Our target is the bacterial divalent ion tolerance protein CutA1: MVVLTTTDSEDVAAELASGLVAAGLAACVQIGGPVRSLYRWEGEVKDEREWQLWIKTTYERLPEVNRHIEREHPYEVPEVLALPVLAGSEAYLDWVSEQTAR

We start from this 86-residue minibinder: GPLTRQERQELVQEFLRRAYAFIRAQARRFLAATGGNEELAVRFKKASYKAAREIAQRIGDLTVPEAFRETVGRVAVLRRRFRRLA

This is the structural model for those sequences.
């Protein structure tokens, strides 16, 4: 699985990433950005700089990944999207499962 | 003169880096002071992050030092309010 979340601080993105990897909840976290986020909030169009986290994990760890993000993310209601991996290299997917095994 | 979009974004990032580091430290102190009440410490931290983001909207009218001073004050008020819930 790939879990996507986005934050307004590169330092926080790095801390989230480090925490997930250190806890064995993700095999890899890539931090992308900065991106330009345009969205409507409370009747206004916002235009902000954000950083994306691409979290490589497994379905089995998803509840723990979600809980970690909920606790550590600076937003009250963070964007957290879990995407199934349709296909990937067998060796890489095996590595992800191995790094996130309990 | 007025700030360019890029200049404002750089100041906002400088402010958020400093403010969020301060807030994380305050949340650790709060956790210790409440005997390890993790749920309440998370709520305090998130409310403090929200306050910092609201202040960040005024960067340009506020300098970074002014915004940081406001953040310190808002976090102190939040800390007192959340301590009452402990």
């Amino acid at each position: 699985m790939v879990v996507l979340t986005t934050t307004d601080s590169e330092d926080v993105a790095a801390e989230l990433a480090s925490g997930l990897v250190a806890a064995g909840l993700a095999a890899c976290v890539q931090i992308g950005g900065p991106v330009r986020s345009l969205y409507r909030w409370e009747g206004e169009v916002k235009d902000e700089r954000e950083w994306q986290l691409w979290i490589k994990t497994t379905y089995e760890r998803l509840p723990e990944v979600n809980r970690h993000i909920e606790r550590e993310h600076p937003y009250e209601v963070p964007e957290v999207l879990a995407l199934p991996v349709l296909a990937g290299s067998e060796a890489y997917l095996d590595w992800v499962s191995e790094q996130t095994a309990r | 003169g007025p700030l360019t979009r890029q200049e404002r974004q750089e100041l906002v990032q400088e402010f958020l880096r400093r403010a969020y580091a301060f807030i994380r430290a305050q949340a650790r102190r709060f956790l210790a002071a409440t005997g390890g009440n993790e749920e309440l410490a998370v709520r305090f931290k998130k409310a403090s992050y929200k306050a910092a983001r609201e202040i960040a909207q005024r960067i340009g009218d506020l300098t970074v030092p002014e915004a940081f001073r406001e953040t310190v004050g808002r976090v102190a008020v939040l800390r007192r309010r959340f301590r009452r819930l402990a």

Two binder helices face a largely acidic site. Helix 1 lies along the target's D8 to E15 and reaches its R49 and W51. Helix 2 meets the end of a target helix, E70 to E72, and the following loop, H73 to E76. Every structure and outcome we discuss is inferred by computation rather than measured.

## Round 1: V42D and R53Y

With V42D and R53Y, predicted binding is far looser than for the starting design, which remains our working design. On helix 2, V42 rests against the target's R71, while R53 hydrogen-bonds to the target's P74 backbone and touches its Y75. The variant cannot be placed reliably, so we cannot see what replaces those contacts.

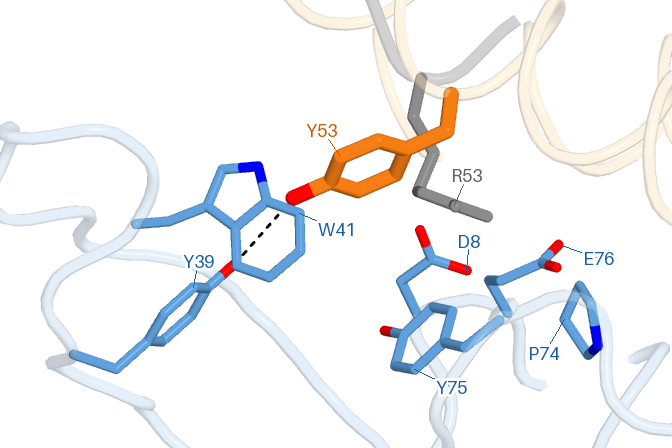
R53Y, with the old side chain in gray, the new in orange, and target residues including D8, P74 and Y75 in blue. Throughout, dashed lines are the polar contacts of just the one model drawn; the text counts only contacts that most of the models share.

## Round 2: R17Y, K45Y and K50R

Were the binder to take on R17Y, K45Y and K50R, we would expect improved binding. On helix 1, Y17 gives up a salt bridge to the target's D11 but stays against it and hydrogen-bonds to its E15. On helix 2, Y45 trades a salt bridge with the target's E72 for a bond to that residue's backbone, and leans on its P74. Where K50 only grazes the target's E76, R50 pairs with both E42 and E76.

Broad rings and arginine's spread-out charge plausibly suit this surface, though no single mutation can take the credit. All three enter the working design.

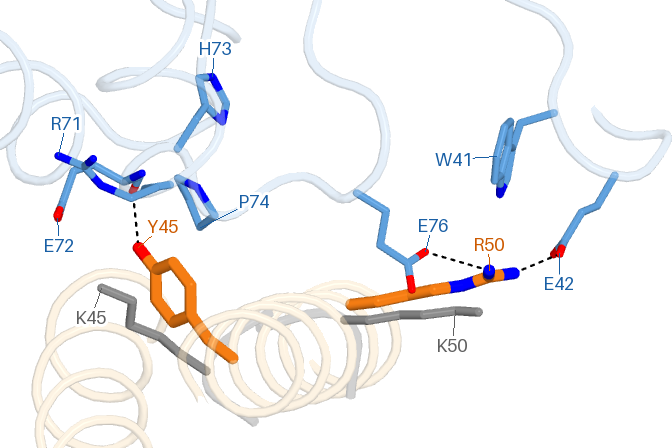
K45Y and K50R beside target residues E42, E72, P74 and E76.

## Round 3: Y49T

Following Y49T, computed affinity falls far below that of the working design, so we keep tyrosine. From helix 2, Y49 hydrogen-bonds to the target's D8 and nestles against its P74 and Y75. The variant has no dependable pose, but threonine is probably too short to span these two target loops.

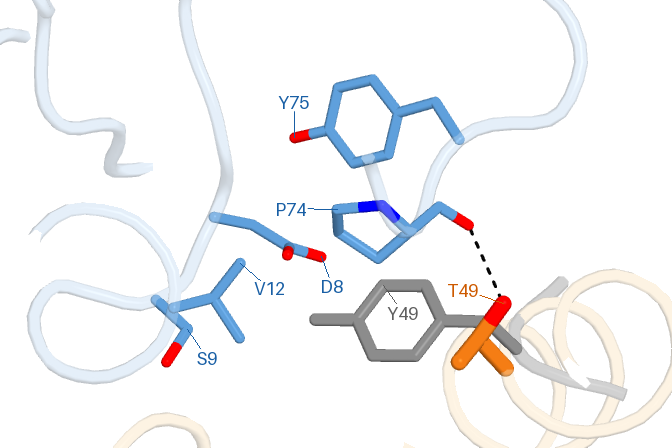
Y49T near target residues D8, P74 and Y75.

## Round 4: R24E and Y45I

The R24E, Y45I variant seems, in the model, to bind much less strongly than the working design, and we drop it. Its placement is uncertain. Binder R24, on helix 1, pairs with the target's E15, so reversing its charge may bring repulsion. Isoleucine's side chain also cannot supply Y45's hydrogen bond to the target's E72 backbone.

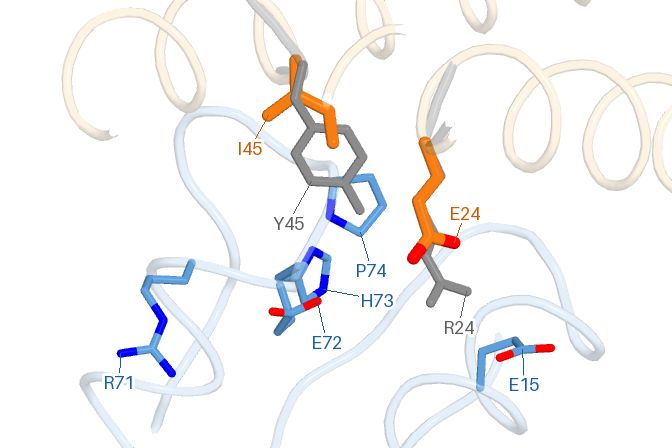
Y45I and R24E laid onto the earlier pose, with target residues E15, E72 and P74.

## Round 5: Y45H, Y49Q and R50I

For Y45H, Y49Q and R50I, the prediction is much looser binding, and the working design stands. Helix 2 loses both tyrosines that sit against the target's P74, along with the charge that pairs with its E42 and E76. Any of these losses could matter, and no trustworthy pose emerges.

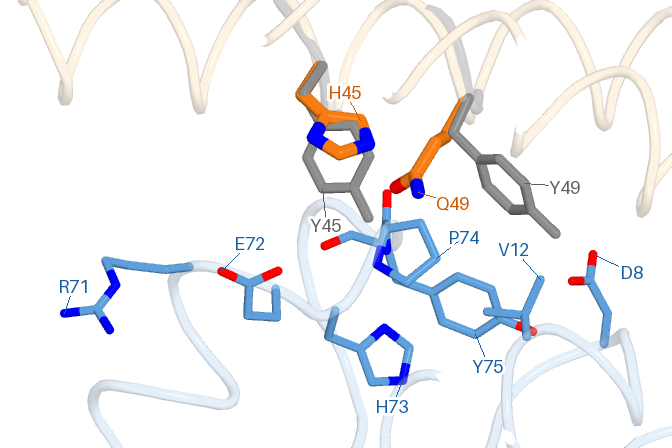
Y49Q and Y45H laid onto the earlier pose, with target residues D8, E72 and P74.

## Round 6: Q9N and Q57H

Give the working design Q9N and Q57H, and modelled binding improves, so both go forward. The shorter N9 on helix 1 still touches the target's R49. On helix 2, Q57 by now only brushes the target's E48, whereas H57 hydrogen-bonds to it. Elsewhere, binder R5 no longer sits near the target's like-charged R36, though binder R53 loses a salt bridge to that same E48. The new bond and reduced repulsion may outweigh this loss.

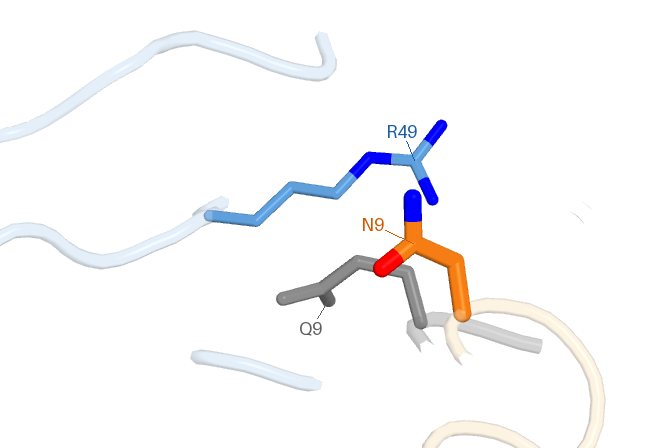
Q9N beside the target's R49.

## Round 7: N9Q, Y45R and R50K

After N9Q, Y45R and R50K, predicted affinity drops sharply relative to the working design, and we keep none of them. Q9 adds a bond to the target's D47 backbone. R45 pairs with the target's E72 and bonds to its R71 backbone, but lacks tyrosine's packing against H73 and P74. K50 holds the target's E76 without its E42. The binder also shifts, suggesting that new polar contacts do not make up for the earlier fit.

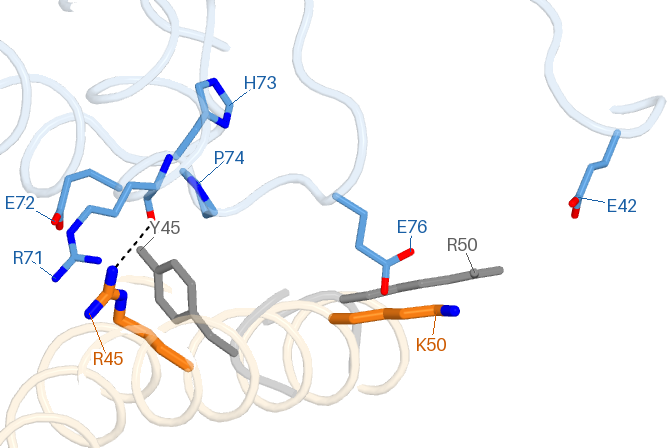
Y45R and R50K with target residues E42, E72, P74 and E76.

## Round 8: N9Q, Q13H and E38Y

The N9Q, Q13H, E38Y variant appears in the calculation to bind far more weakly, so the working design stays. Binder N9 touches the target's R49, Q13 on helix 1 bonds to the target backbone at D8 and E10, and E38 on helix 2 pairs with the target's R71. No reliable pose is found, but histidine may miss those backbone bonds, and tyrosine lacks glutamate's charge.

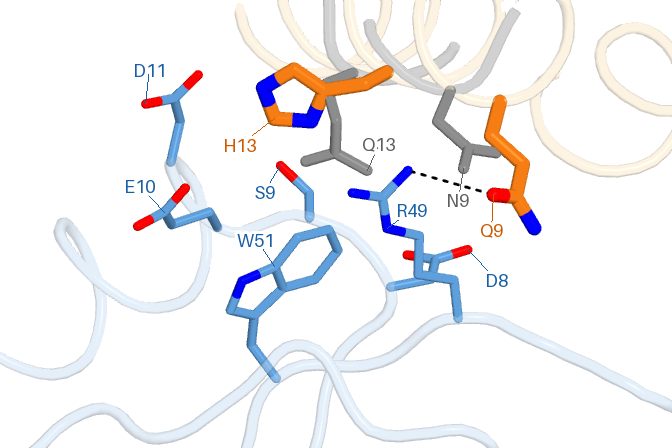
Q13H and N9Q near target residues D8, E10, R49 and W51.

## Round 9: A47I

Were we to adopt A47I, we would expect a large loss of binding, so the working design keeps alanine. Either side chain on helix 2 scarcely reaches the target's E76, so local contacts do not explain this. The effect may be indirect, since helix 1 loses contacts with the target's D8, E10 and E15.

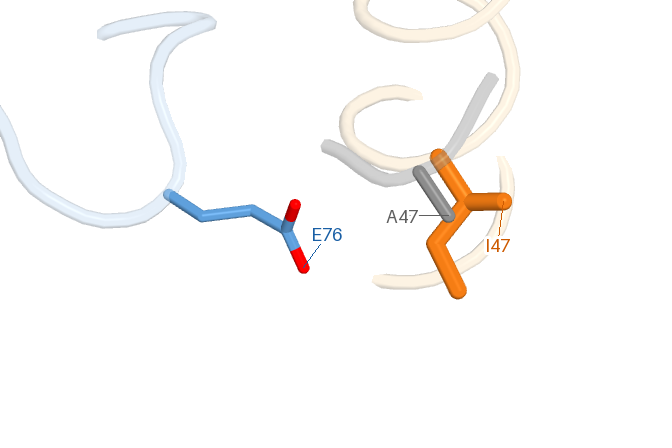
A47I beside the target's E76.

## Round 10: T63S

With T63S, computed affinity rises above that of the working design, and we carry it forward. Neither threonine nor serine at this binder loop position makes lasting contact with the target, so the contacts leave the gain unexplained.

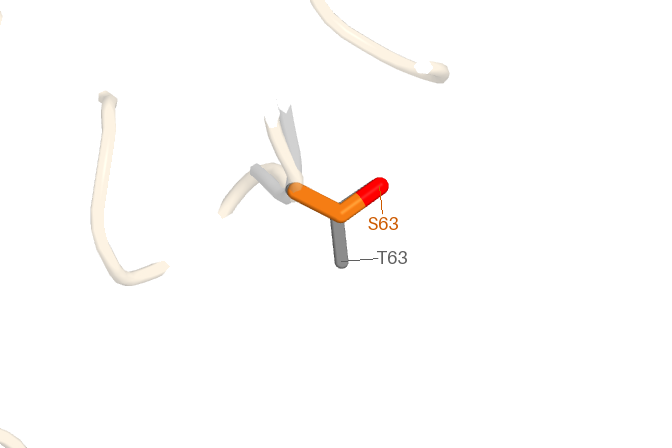
T63S, with no target residue close enough to draw.

## Round 11: E14I, A27S and V77G

The E14I, A27S, V77G variant seems, by prediction, to bind more strongly than the working design, and takes its place. Positions 14 and 27 lie on helix 1, and 77 on helix 3. None steadily touches the target before or after, so again we have no direct explanation.

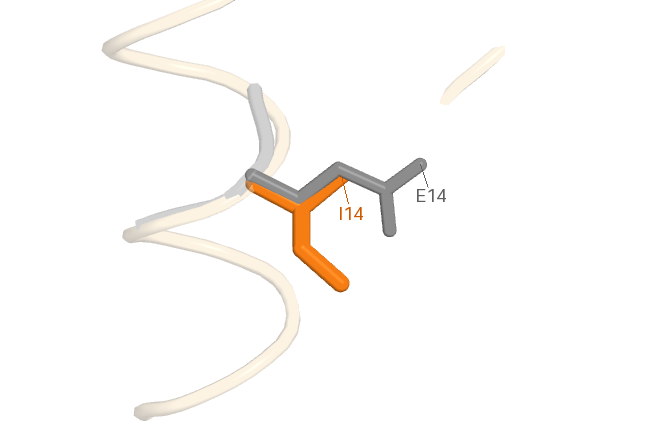
E14I, with no target residue within drawing range.

## Round 12: Y17R and Y45R

For Y17R and Y45R, modelled binding is far looser, and the working design keeps its tyrosines. The arginines form salt bridges with the target's D11 and E72, but the tyrosines' contacts with its E15, H73 and P74 disappear and the binder moves. Even on an acidic surface, it appears, extra positive charge need not compensate for lost packing.

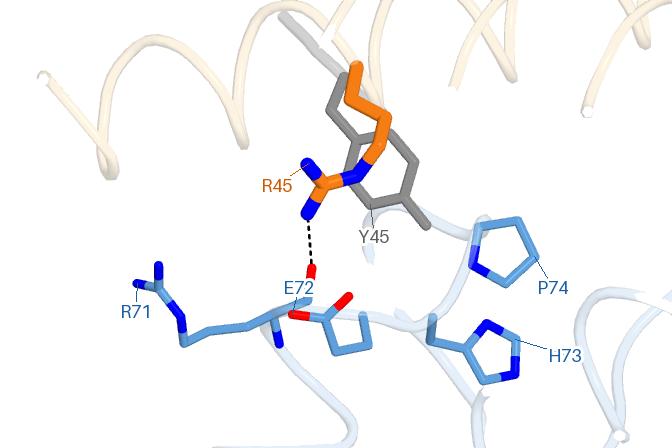
Y45R beside target residues R71, E72, H73 and P74.

## Round 13: Q13R, R24K and K46Q

Were the working design to acquire Q13R, R24K and K46Q, predicted binding would suffer greatly, so we pass on them. On helix 2, K46 bonds to the target backbone at E70, H73 and Y75, an arrangement that neutral glutamine probably cannot match. Q13's backbone bonds are also at risk, as is R24's salt bridge, now with the target's E72. The variant's own contacts are uncertain.

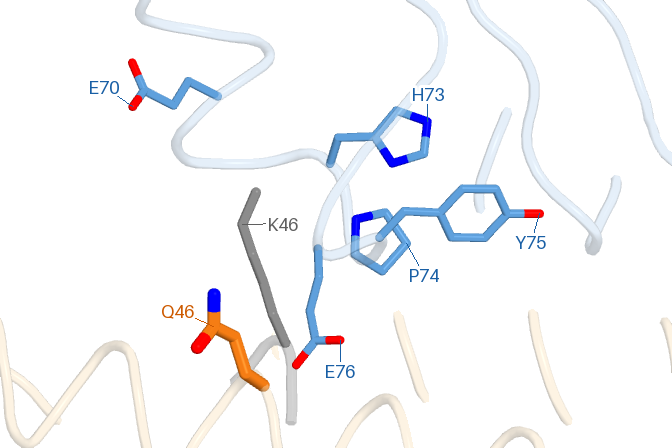
K46Q laid onto the earlier pose, with target residues E70, H73 and Y75.

## Round 14: Q13T, Y45N and Y49F

Following Q13T, Y45N and Y49F, expected affinity falls steeply, leaving the working design unchanged. Phenylalanine keeps Y49's ring but lacks the hydroxyl for bonding to the target's D8. The shorter T13 and N45 may fail to reach the target backbone. With three mutations and no credible pose, we cannot single out the hydroxyl.

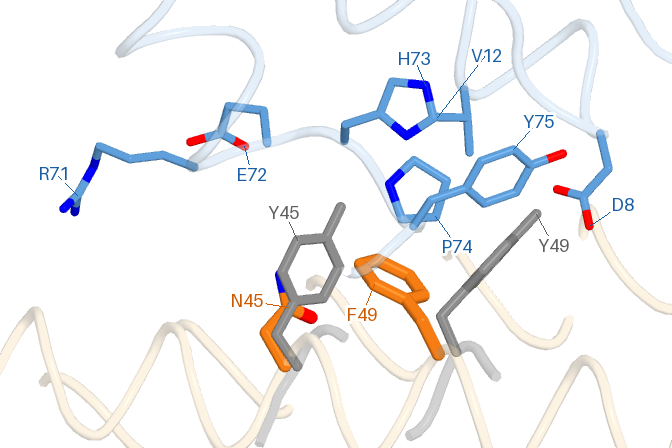
Y49F and Y45N near target residues D8, E72, P74 and Y75.

## Round 15: Y20I, R50Y and R53E

The Y20I, R50Y, R53E variant looks far weaker in predicted binding than the working design, and we set it aside. On helix 1, Y20 lies against the target's V12 and E15. Binder R50 pairs with the target's E42 and E76, and R53 with its D8. The new pose is unresolved, but removing one positive charge and reversing another probably suits these acids poorly.

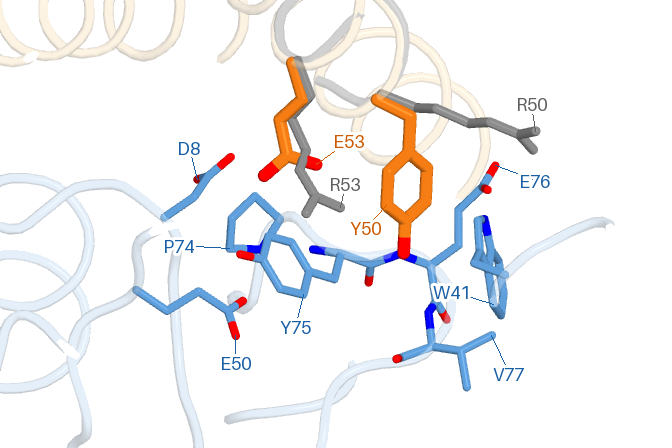
R53E and R50Y laid onto the earlier pose, with target residues D8, Y75 and E76.

## Round 16: E38N, V42Y and R53Y

With E38N, V42Y and R53Y, computed binding is much looser, and we retain the working design. The binder gives up charges that pair with the target's R71 and D8, and a bulky Y42 may crowd that arginine where valine fits. Lacking a reliable pose, we can only infer this.

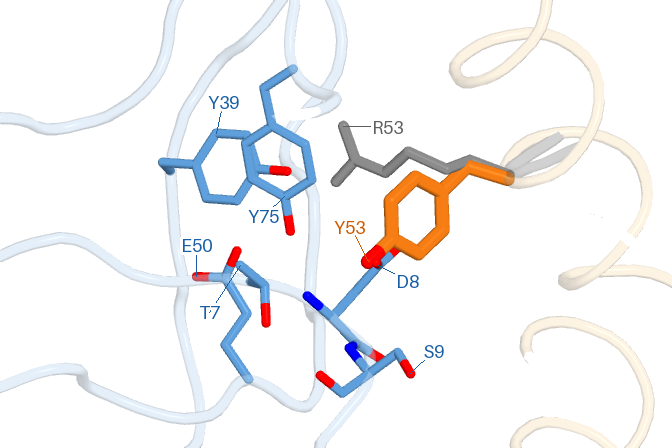
R53Y laid onto the earlier pose, with target residues D8, Y39 and Y75.

## What this target wants

The best design carries Q9N, E14I, R17Y, A27S, K45Y, K50R, Q57H, T63S and V77G. Its interface is confidently modelled, and it is predicted to bind far better than the starting design.

Here is its sequence: GPLTRQERNELVQIFLYRAYAFIRAQSRRFLAATGGNEELAVRFYKASYRAAREIAHRIGDLSVPEAFRETVGRVAGLRRRFRRLA

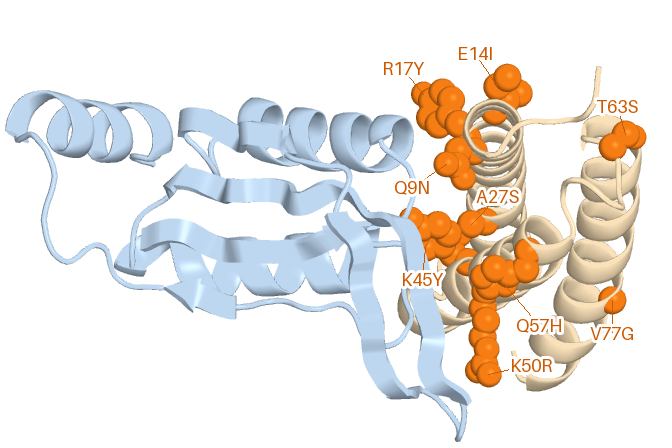
The final complex, with the target in pale blue, the binder in pale orange and the changed side chains as orange spheres.

On binder helix 2, the predictions favor tyrosines at 45 and 49 against the target's P74 loop, lysine at 46 for its backbone, and arginines at 50 and 53 for its E42, E76 and D8. Glutamate at 38 and a compact valine at 42 meet the target's R71, while histidine at 57 bonds to its E48.

On helix 1, they favor asparagine at 9 by the target's R49, glutamine at 13 for backbone bonds, and leucine at 16 with tyrosines at 17 and 20 to cover the target's D8 to E15. Arginine at 24 supplies another salt bridge.

They argue against threonine at 49 and isoleucine at 47, each tested alone. More tentatively, since those mutations come in groups, they discourage trading interface tyrosines for arginines or stripping away paired charges. Overall, they favor a binder that covers this site with hydrogen-bonding aromatic rings and places complementary charges around them.